# A nanobody against a DUF3168 domain-containing protein

An arginine stands out at this site, offering our starting nanobody a salt bridge, a hydrogen bond and a long side chain to lean on. It belongs to our target, a DUF3168 domain-containing protein from Betaproteobacteria.

Here is the target: MADPLAWEMALTRAEFLRLLPVAVGDAPFRIDGDGIVSNGGPPPWRIRLEDRPPRAFGPVGIPVLAVTLEVDADGAARDAFIARFLLGYQRAGG

And here is the starting nanobody: QVQLVESGGGLVQVGGSLRLSCVVSGSVSNILVMGWYRQAPGKRREMVADIDYGGGTEYAGSVKGRFTISRDNAKKTSYLQMNNVKPEDTGVYYCRLYATIIYWGQGTQVTVSS

Predicted complex (target, then binder):
Amino acid sequence: MADPLAWEMALTRAEFLRLLPVAVGDAPFRIDGDGIVSNGGPPPWRIRLEDRPPRAFGPVGIPVLAVTLEVDADGAARDAFIARFLLGYQRAGG
Amino acid sequence: QVQLVESGGGLVQVGGSLRLSCVVSGSVSNILVMGWYRQAPGKRREMVADIDYGGGTEYAGSVKGRFTISRDNAKKTSYLQMNNVKPEDTGVYYCRLYATIIYWGQGTQVTVSS
Repeated sequence: MADPLAWEMALTRAEFLRLLPVAVGDAPFRIDGDGIVSNGGPPPWRIRLEDRPPRAFGPVGIPVLAVTLEVDADGAARDAFIARFLLGYQRAGG
Repeated sequence: QVQLVESGGGLVQVGGSLRLSCVVSGSVSNILVMGWYRQAPGKRREMVADIDYGGGTEYAGSVKGRFTISRDNAKKTSYLQMNNVKPEDTGVYYCRLYATIIYWGQGTQVTVSS
């Protein structure tokens, strides 16, 4: 049983999904409502999305998306997946 | 590898002043907003102040006129100048960074004593 990881991201759901293929190394996946599940490729993983209230700042709202990640791997394999996943989002906003 | 490090917290007398700093380390691009939140024991974390990359600011009503947020974009640092502090300002102050991933600092304690 994998320990879940969670972040908030300043992205819409659509923007998150547009970036996801690269973030998971072009591994295939399927979308099922608020959930996203890997279709293969090591390691198996699962993501759950939740839209949060936007952060109001003057006239502009900043989207906030809660992201929960479960990775069915341990040790170096888990760490490598998480690092690639986060890198895909840390640089994409650029 | 991105870290937000708060400093400057501590003990301050009612009516006194304190300056908090938050330094962003690591590789982060596109920093939209830097902000400060606080949490008193047994209460929810609440917004104190936000500042965008162009210097636009927003404050909680309870601190407006007493606290000032600023940022140094070159140093990726935000500052919270707390003036005329009150007992209700006591709490853990957290830096928050709005980039693509939203980051939080570990917090710095501010204690206002009479």

All the structures and outcomes we discuss are computed, so experiments might tell a different story. Numbering runs sequentially along each chain.

That arginine, R55, and nearby F57 meet the binder's CDR2. The binder's CDR3 pairs its backbone with target E8 and A10, and reaches toward a helix carrying Y89 and Q90. Each variant is built on the best design so far, the incumbent, and compared with it.

Variant 1. We begin in CDR3 with I to Y at position 101, and predicted affinity decreases sharply. The isoleucine nestles against target W7, M9 and Y89. With tyrosine, the nanobody cannot be placed reliably, perhaps because a large ring with a polar tip fits this hydrophobic spot poorly. We keep I101.

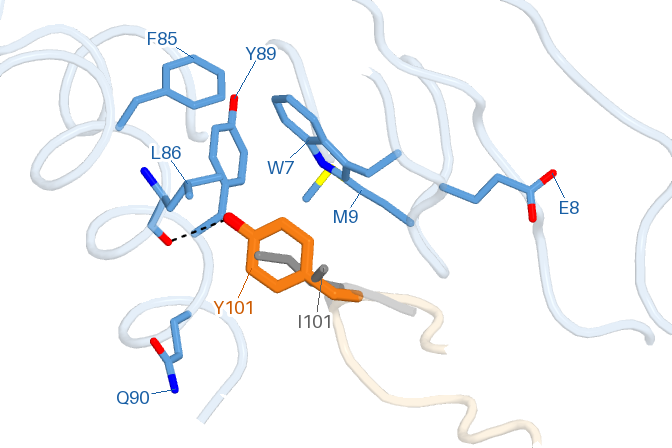
I to Y at position 101, with the old side chain gray, the new one orange, and target residues including W7, M9 and Y89 blue. The close-ups each come from a single predicted structure, whose polar contacts are dashed; some don't hold up in repeat predictions, and the text doesn't count them.

Variant 2. We combine V to L at position 33, Y to F at position 98 and I to T at position 101. The modelled interaction gets much weaker. In the incumbent, V33 in CDR1 grazes target I62, Y98 lies against target R55 and I62, and I101 fills its hydrophobic spot. The variant has no dependable pose, and we cannot single out one mutation. None is kept.

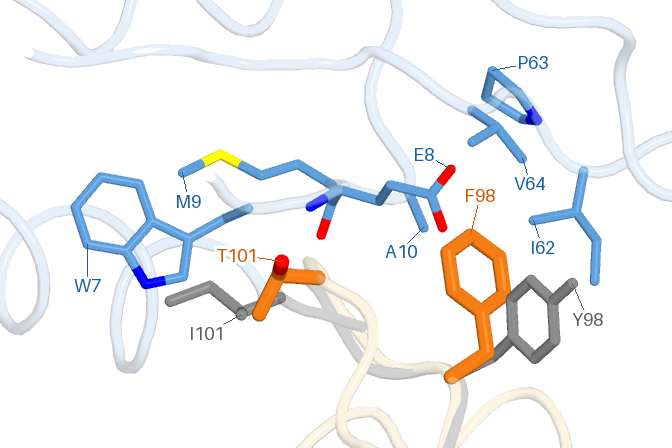
Y to F at position 98 and I to T at position 101, overlaid on the earlier pose near target W7, M9 and I62.

Variant 3. With I to F at position 102, predicted affinity is much higher. Both residues form a backbone hydrogen bond with target E8 and rest against E8, M9, A10 and V64. The phenylalanine also reaches target I62, as does binder L32 now. The broader ring probably fills this largely nonpolar patch more completely. This becomes the incumbent.

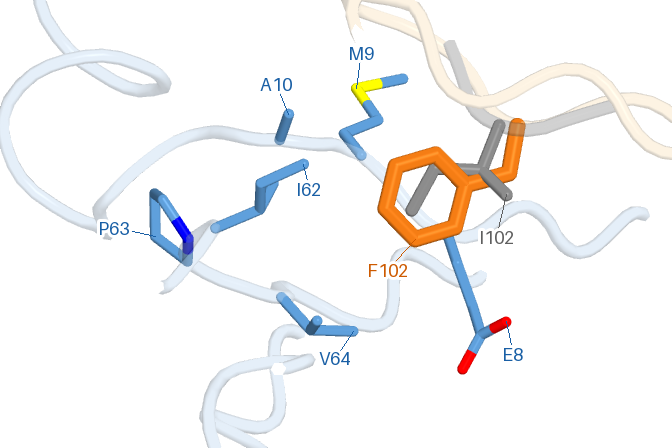
I to F at position 102, beside target E8, M9, A10, I62 and V64.

Variant 4. Next door, Y to V at position 103 lowers predicted affinity. The tyrosine hydrogen-bonds to target Q90, whereas valine, short and nonpolar, makes no lasting contact. A new contact between binder T100 and target G93 apparently does not compensate, so Y103 stays.

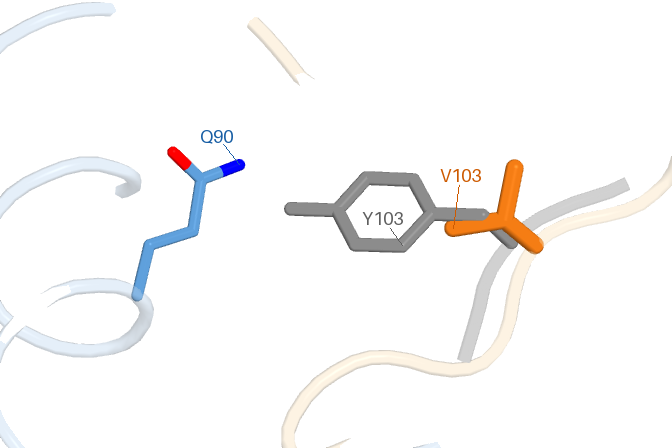
Y to V at position 103, with target Q90.

Variant 5. In CDR2, G to S at position 56 leaves predicted affinity about the same. Neither residue consistently touches the target, so the added hydroxyl presumably has nothing to offer the interface. We keep glycine.

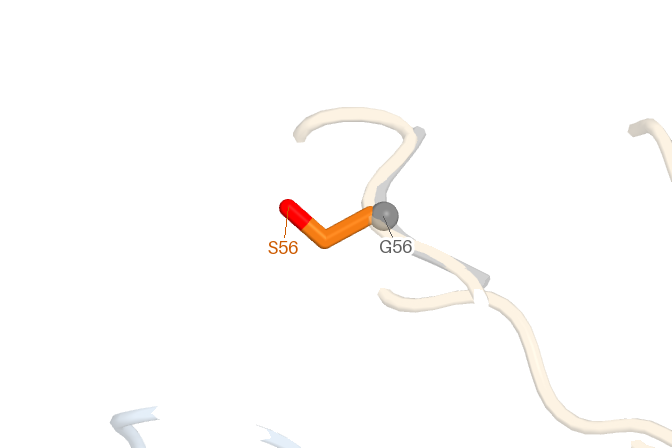
G to S at position 56, with no target residue near enough to show.

Variant 6. Now we make L to I at position 32, D to T at position 52 and T to I at position 100. Predicted affinity increases. Residue 32 still meets target I62. Residue 52, disengaged in the incumbent, sheds its charge and brushes target F57 and V60. Residue 100 gives up a hydrogen bond to the backbone of target A92, but retains its backbone bond to A10 and its packing against L11 and Y89. Binder Y98 also settles against target I62. Less polar side chains may suit these surfaces, though we cannot apportion the credit. All three mutations go forward.

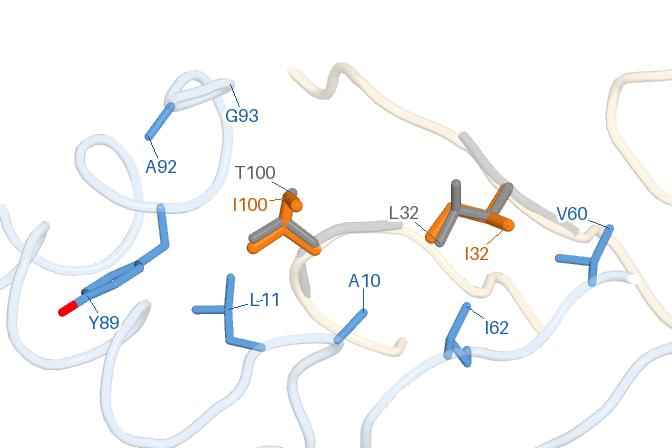
T to I at position 100 and L to I at position 32, with target A10, L11, I62 and Y89.

Variant 7. After E to Q at position 58, the modelled interaction is essentially unchanged. The CDR2 glutamate skims target F57 and G58, while the neutral glutamine sits more firmly on F57. Binder Y37 gains a hydrogen bond to target R55, and binder T52 closes in on target V60. These extra contacts bring no clear benefit, and E58 remains.

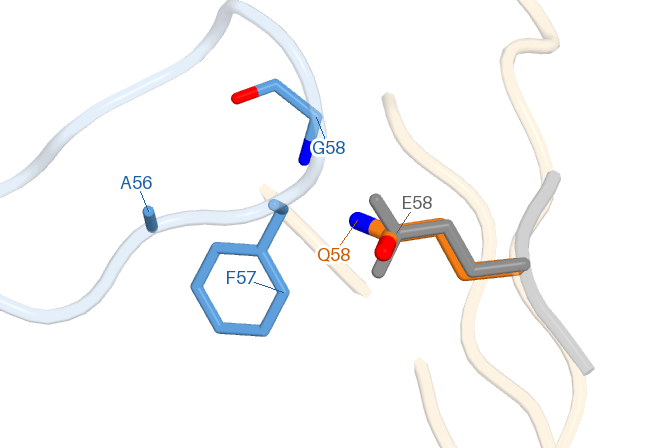
E to Q at position 58, near target A56, F57 and G58.

Variant 8. In CDR1 we try S to G at position 29, and the modelled interaction gets stronger. Serine hydrogen-bonds to the backbone of target Q90; glycine only grazes Q90, G93 and G94. However, binder N30 now pairs its backbone with target G93, and binder I100 reaches target A92. Glycine's flexibility may let the loop settle more comfortably. This is our new incumbent.

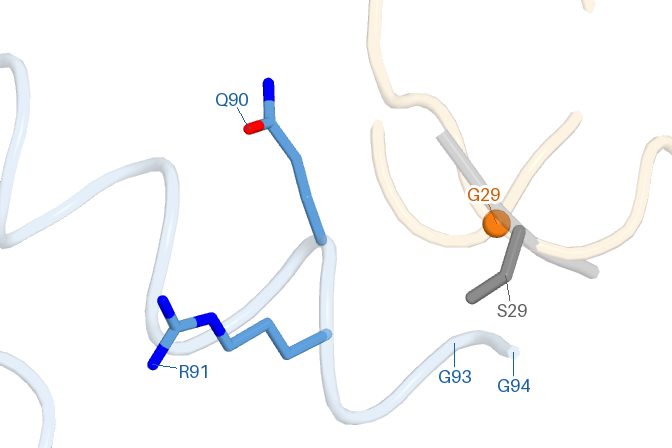
S to G at position 29, with target Q90, R91, G93 and G94.

Variant 9. With F to T at position 102, predicted affinity is far lower. Threonine preserves the backbone pairing with target E8 and adds a hydrogen bond to that backbone, but the ring's packing against E8, M9, A10, I62 and V64 disappears. Binder Y98 and I100 also lose their respective contacts with target I62 and A92. Nonpolar bulk seems to matter more here than an added hydrogen bond. We retain F102.

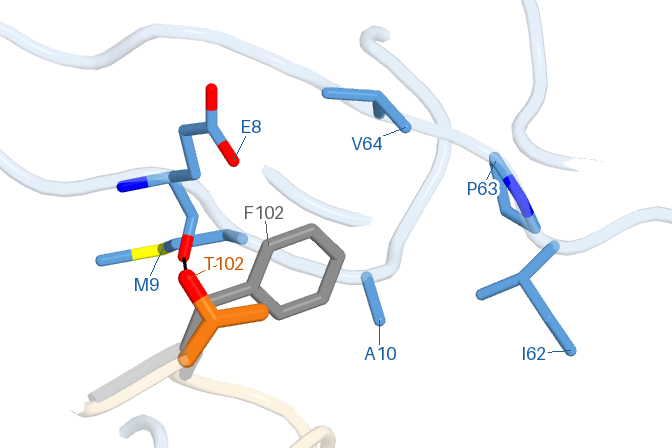
F to T at position 102, among target E8, M9, A10, I62 and V64.

Variant 10. Changing V to N at position 33 weakens the modelled interaction. Either side chain touches target F57, but an amide is probably a poorer partner for that ring. Binder D50 trades its F57 contact for a salt bridge with target R55, while binder Y98 leaves target I62 and binder I100 leaves target Y89. Valine stays.

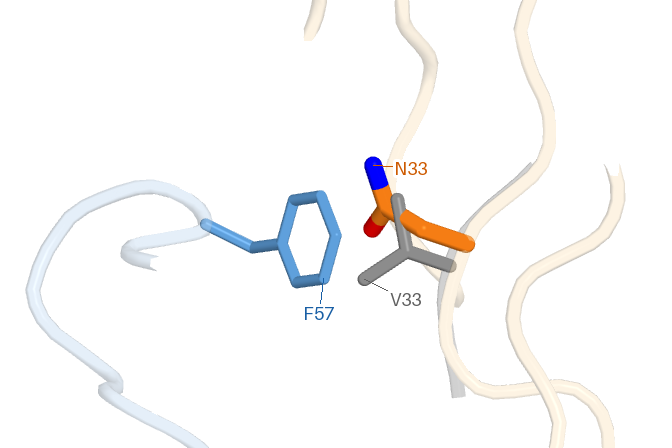
V to N at position 33, beside target F57.

Variant 11. We try G to R at position 29, and predicted affinity decreases. Like glycine, arginine makes only glancing contact, here with target G93. Binder N30 still touches G93 but loses its backbone hydrogen bond, and binder I100 slips off target Y89. This fits the idea that the loop benefits from glycine's freedom, and we keep G29.

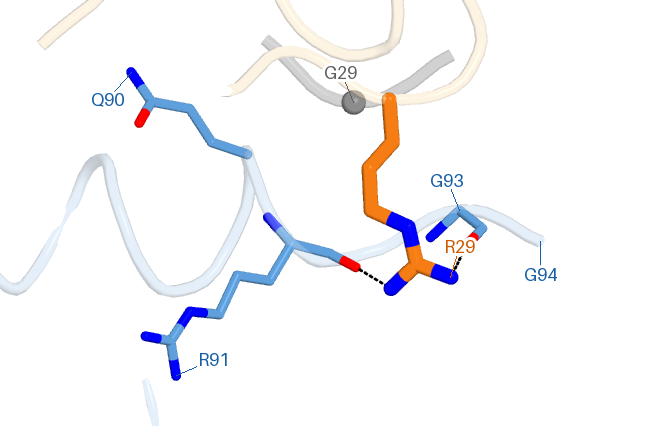
G to R at position 29, near target Q90, R91, G93 and G94.

Variant 12. Together, S to L at position 27, I to H at position 101 and F to S at position 102 lower predicted affinity greatly. Binder S27 only brushes target Q90, but I101 sits against target W7, M9, L86 and Y89, and F102 covers the neighbouring patch. No reliable pose emerges. Losing both hydrophobic side chains is a plausible cause, though the effects cannot be separated. The incumbent stands.

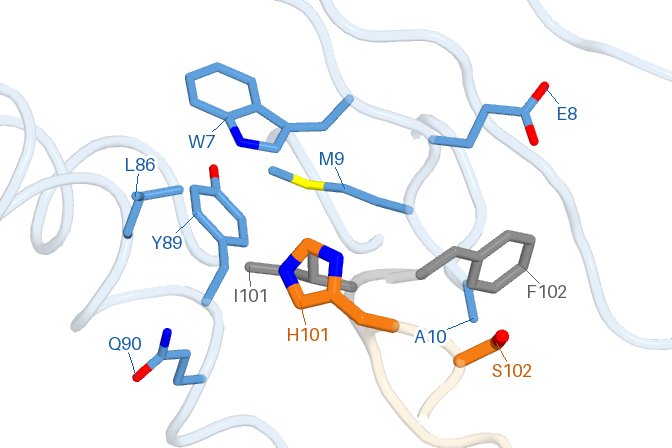
I to H at position 101 and F to S at position 102, with target W7, M9, L86 and Y89.

Variant 13. Here we make N to T at position 30, I to H at position 100 and I to K at position 101. The modelled interaction gets far weaker. In the incumbent, N30 bonds to the backbone of target G93, and the isoleucines cover target residues including W7, M9, L11 and Y89. Polar or charged replacements may be costly to bury, but the pose is too uncertain to read. We keep none of them.

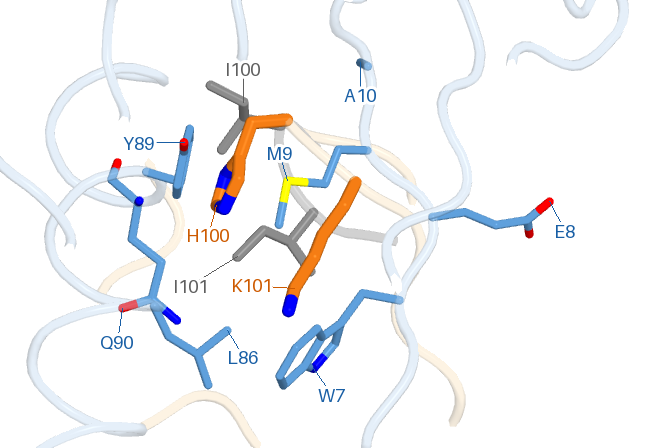
I to H at position 100 and I to K at position 101, overlaid on the earlier pose near target W7, M9, A10 and Y89.

Variant 14. For I to Y at position 100, predicted affinity is lower. Tyrosine keeps the backbone bond to target A10 and the contacts with L11, A92 and G93. It gains a hydrogen bond to target E15 but loses the packing against Y89, apparently an unfavorable trade. I100 remains.

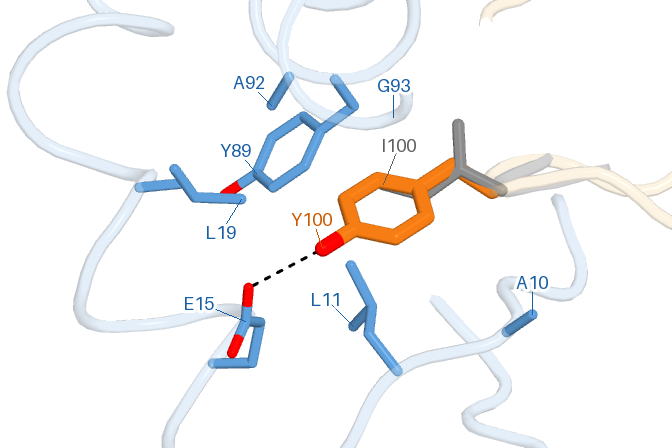
I to Y at position 100, with target A10, L11, E15 and Y89.

Variant 15. With A to P at position 99, predicted affinity decreases steeply. The alanine hardly touches target A10, and the variant has no trustworthy pose, so contacts do not explain this. Proline restricts the backbone and might distort the adjoining CDR3 stretch that pairs with the target. We keep alanine.

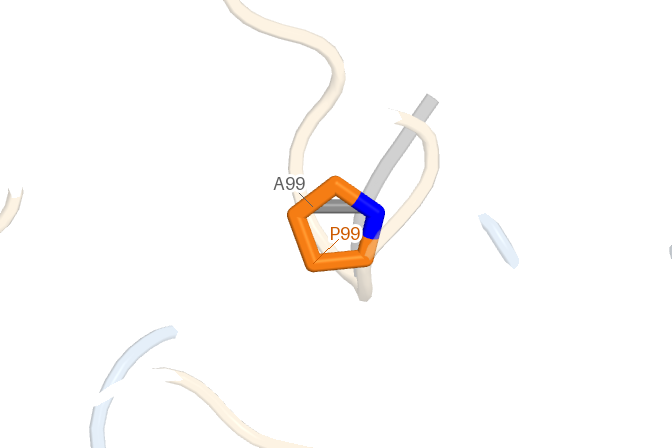
A to P at position 99, with no target residue close enough to draw.

Variant 16. Changing V to Q at position 33 lowers predicted affinity. Glutamine still meets target F57, and binder I32 joins it there. But binder D50, Y98 and F102 lose their respective contacts with target F57, I62 and M9. As with asparagine, an amide here seems to unsettle the surrounding packing. Valine stays.

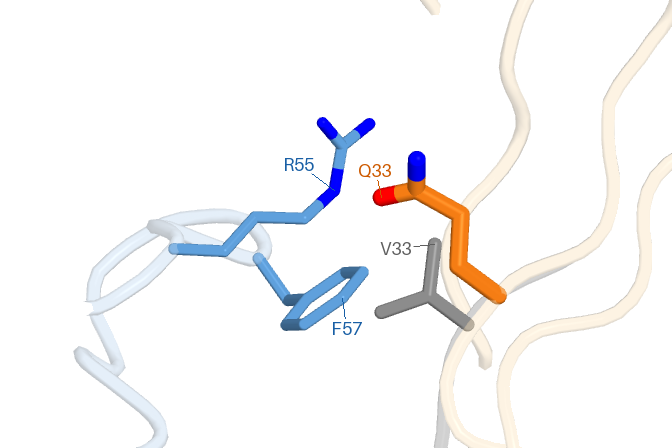
V to Q at position 33, with target R55 and F57.

Our best design is therefore variant 8, whose predicted affinity is much higher than the starting nanobody's. Its new residues are G29, I32, T52, I100 and F102.

Here is its sequence: QVQLVESGGGLVQVGGSLRLSCVVSGSVGNIIVMGWYRQAPGKRREMVADITYGGGTEYAGSVKGRFTISRDNAKKTSYLQMNNVKPEDTGVYYCRLYAIIFYWGQGTQVTVSS

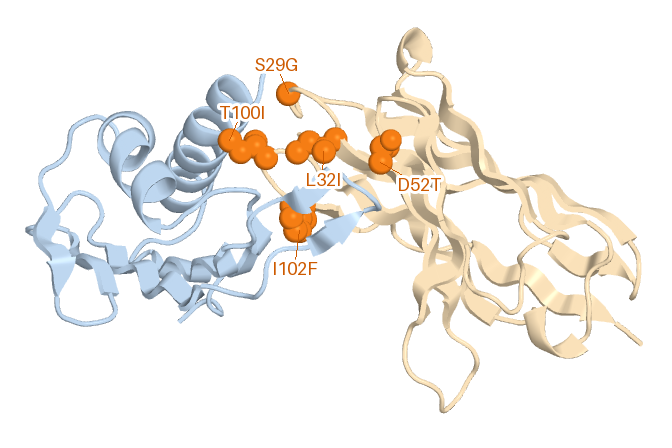
The final complex, with the target pale blue, the binder pale orange, and side chains that differ from the start as orange spheres.

So what does this target want? The predictions favor a CDR3 that pairs its backbone with target E8 and A10 and presents hydrophobic side chains: isoleucine at 100 against target L11 and Y89, isoleucine at 101 against W7, M9, L86 and Y89, and phenylalanine at 102 reaching I62 and V64. That ring is the largest gain traceable to one mutation.

Around this core, they favor tyrosine at binder position 103 to hydrogen-bond with target Q90, valine at 33 against target F57, and glycine at 29, with neighbouring N30 bonded to target G93. Binder R96 forms a salt bridge with target E8, and binder Y37 and Y98 hydrogen-bond to target R55, though no variant isolates their contributions.

The predictions disfavor proline at binder position 99, tyrosine at 100 or 101, small polar residues at 102, amides at 33 and arginine at 29. In these models, an extra hydrogen bond does not repay lost packing in the CDR3 core.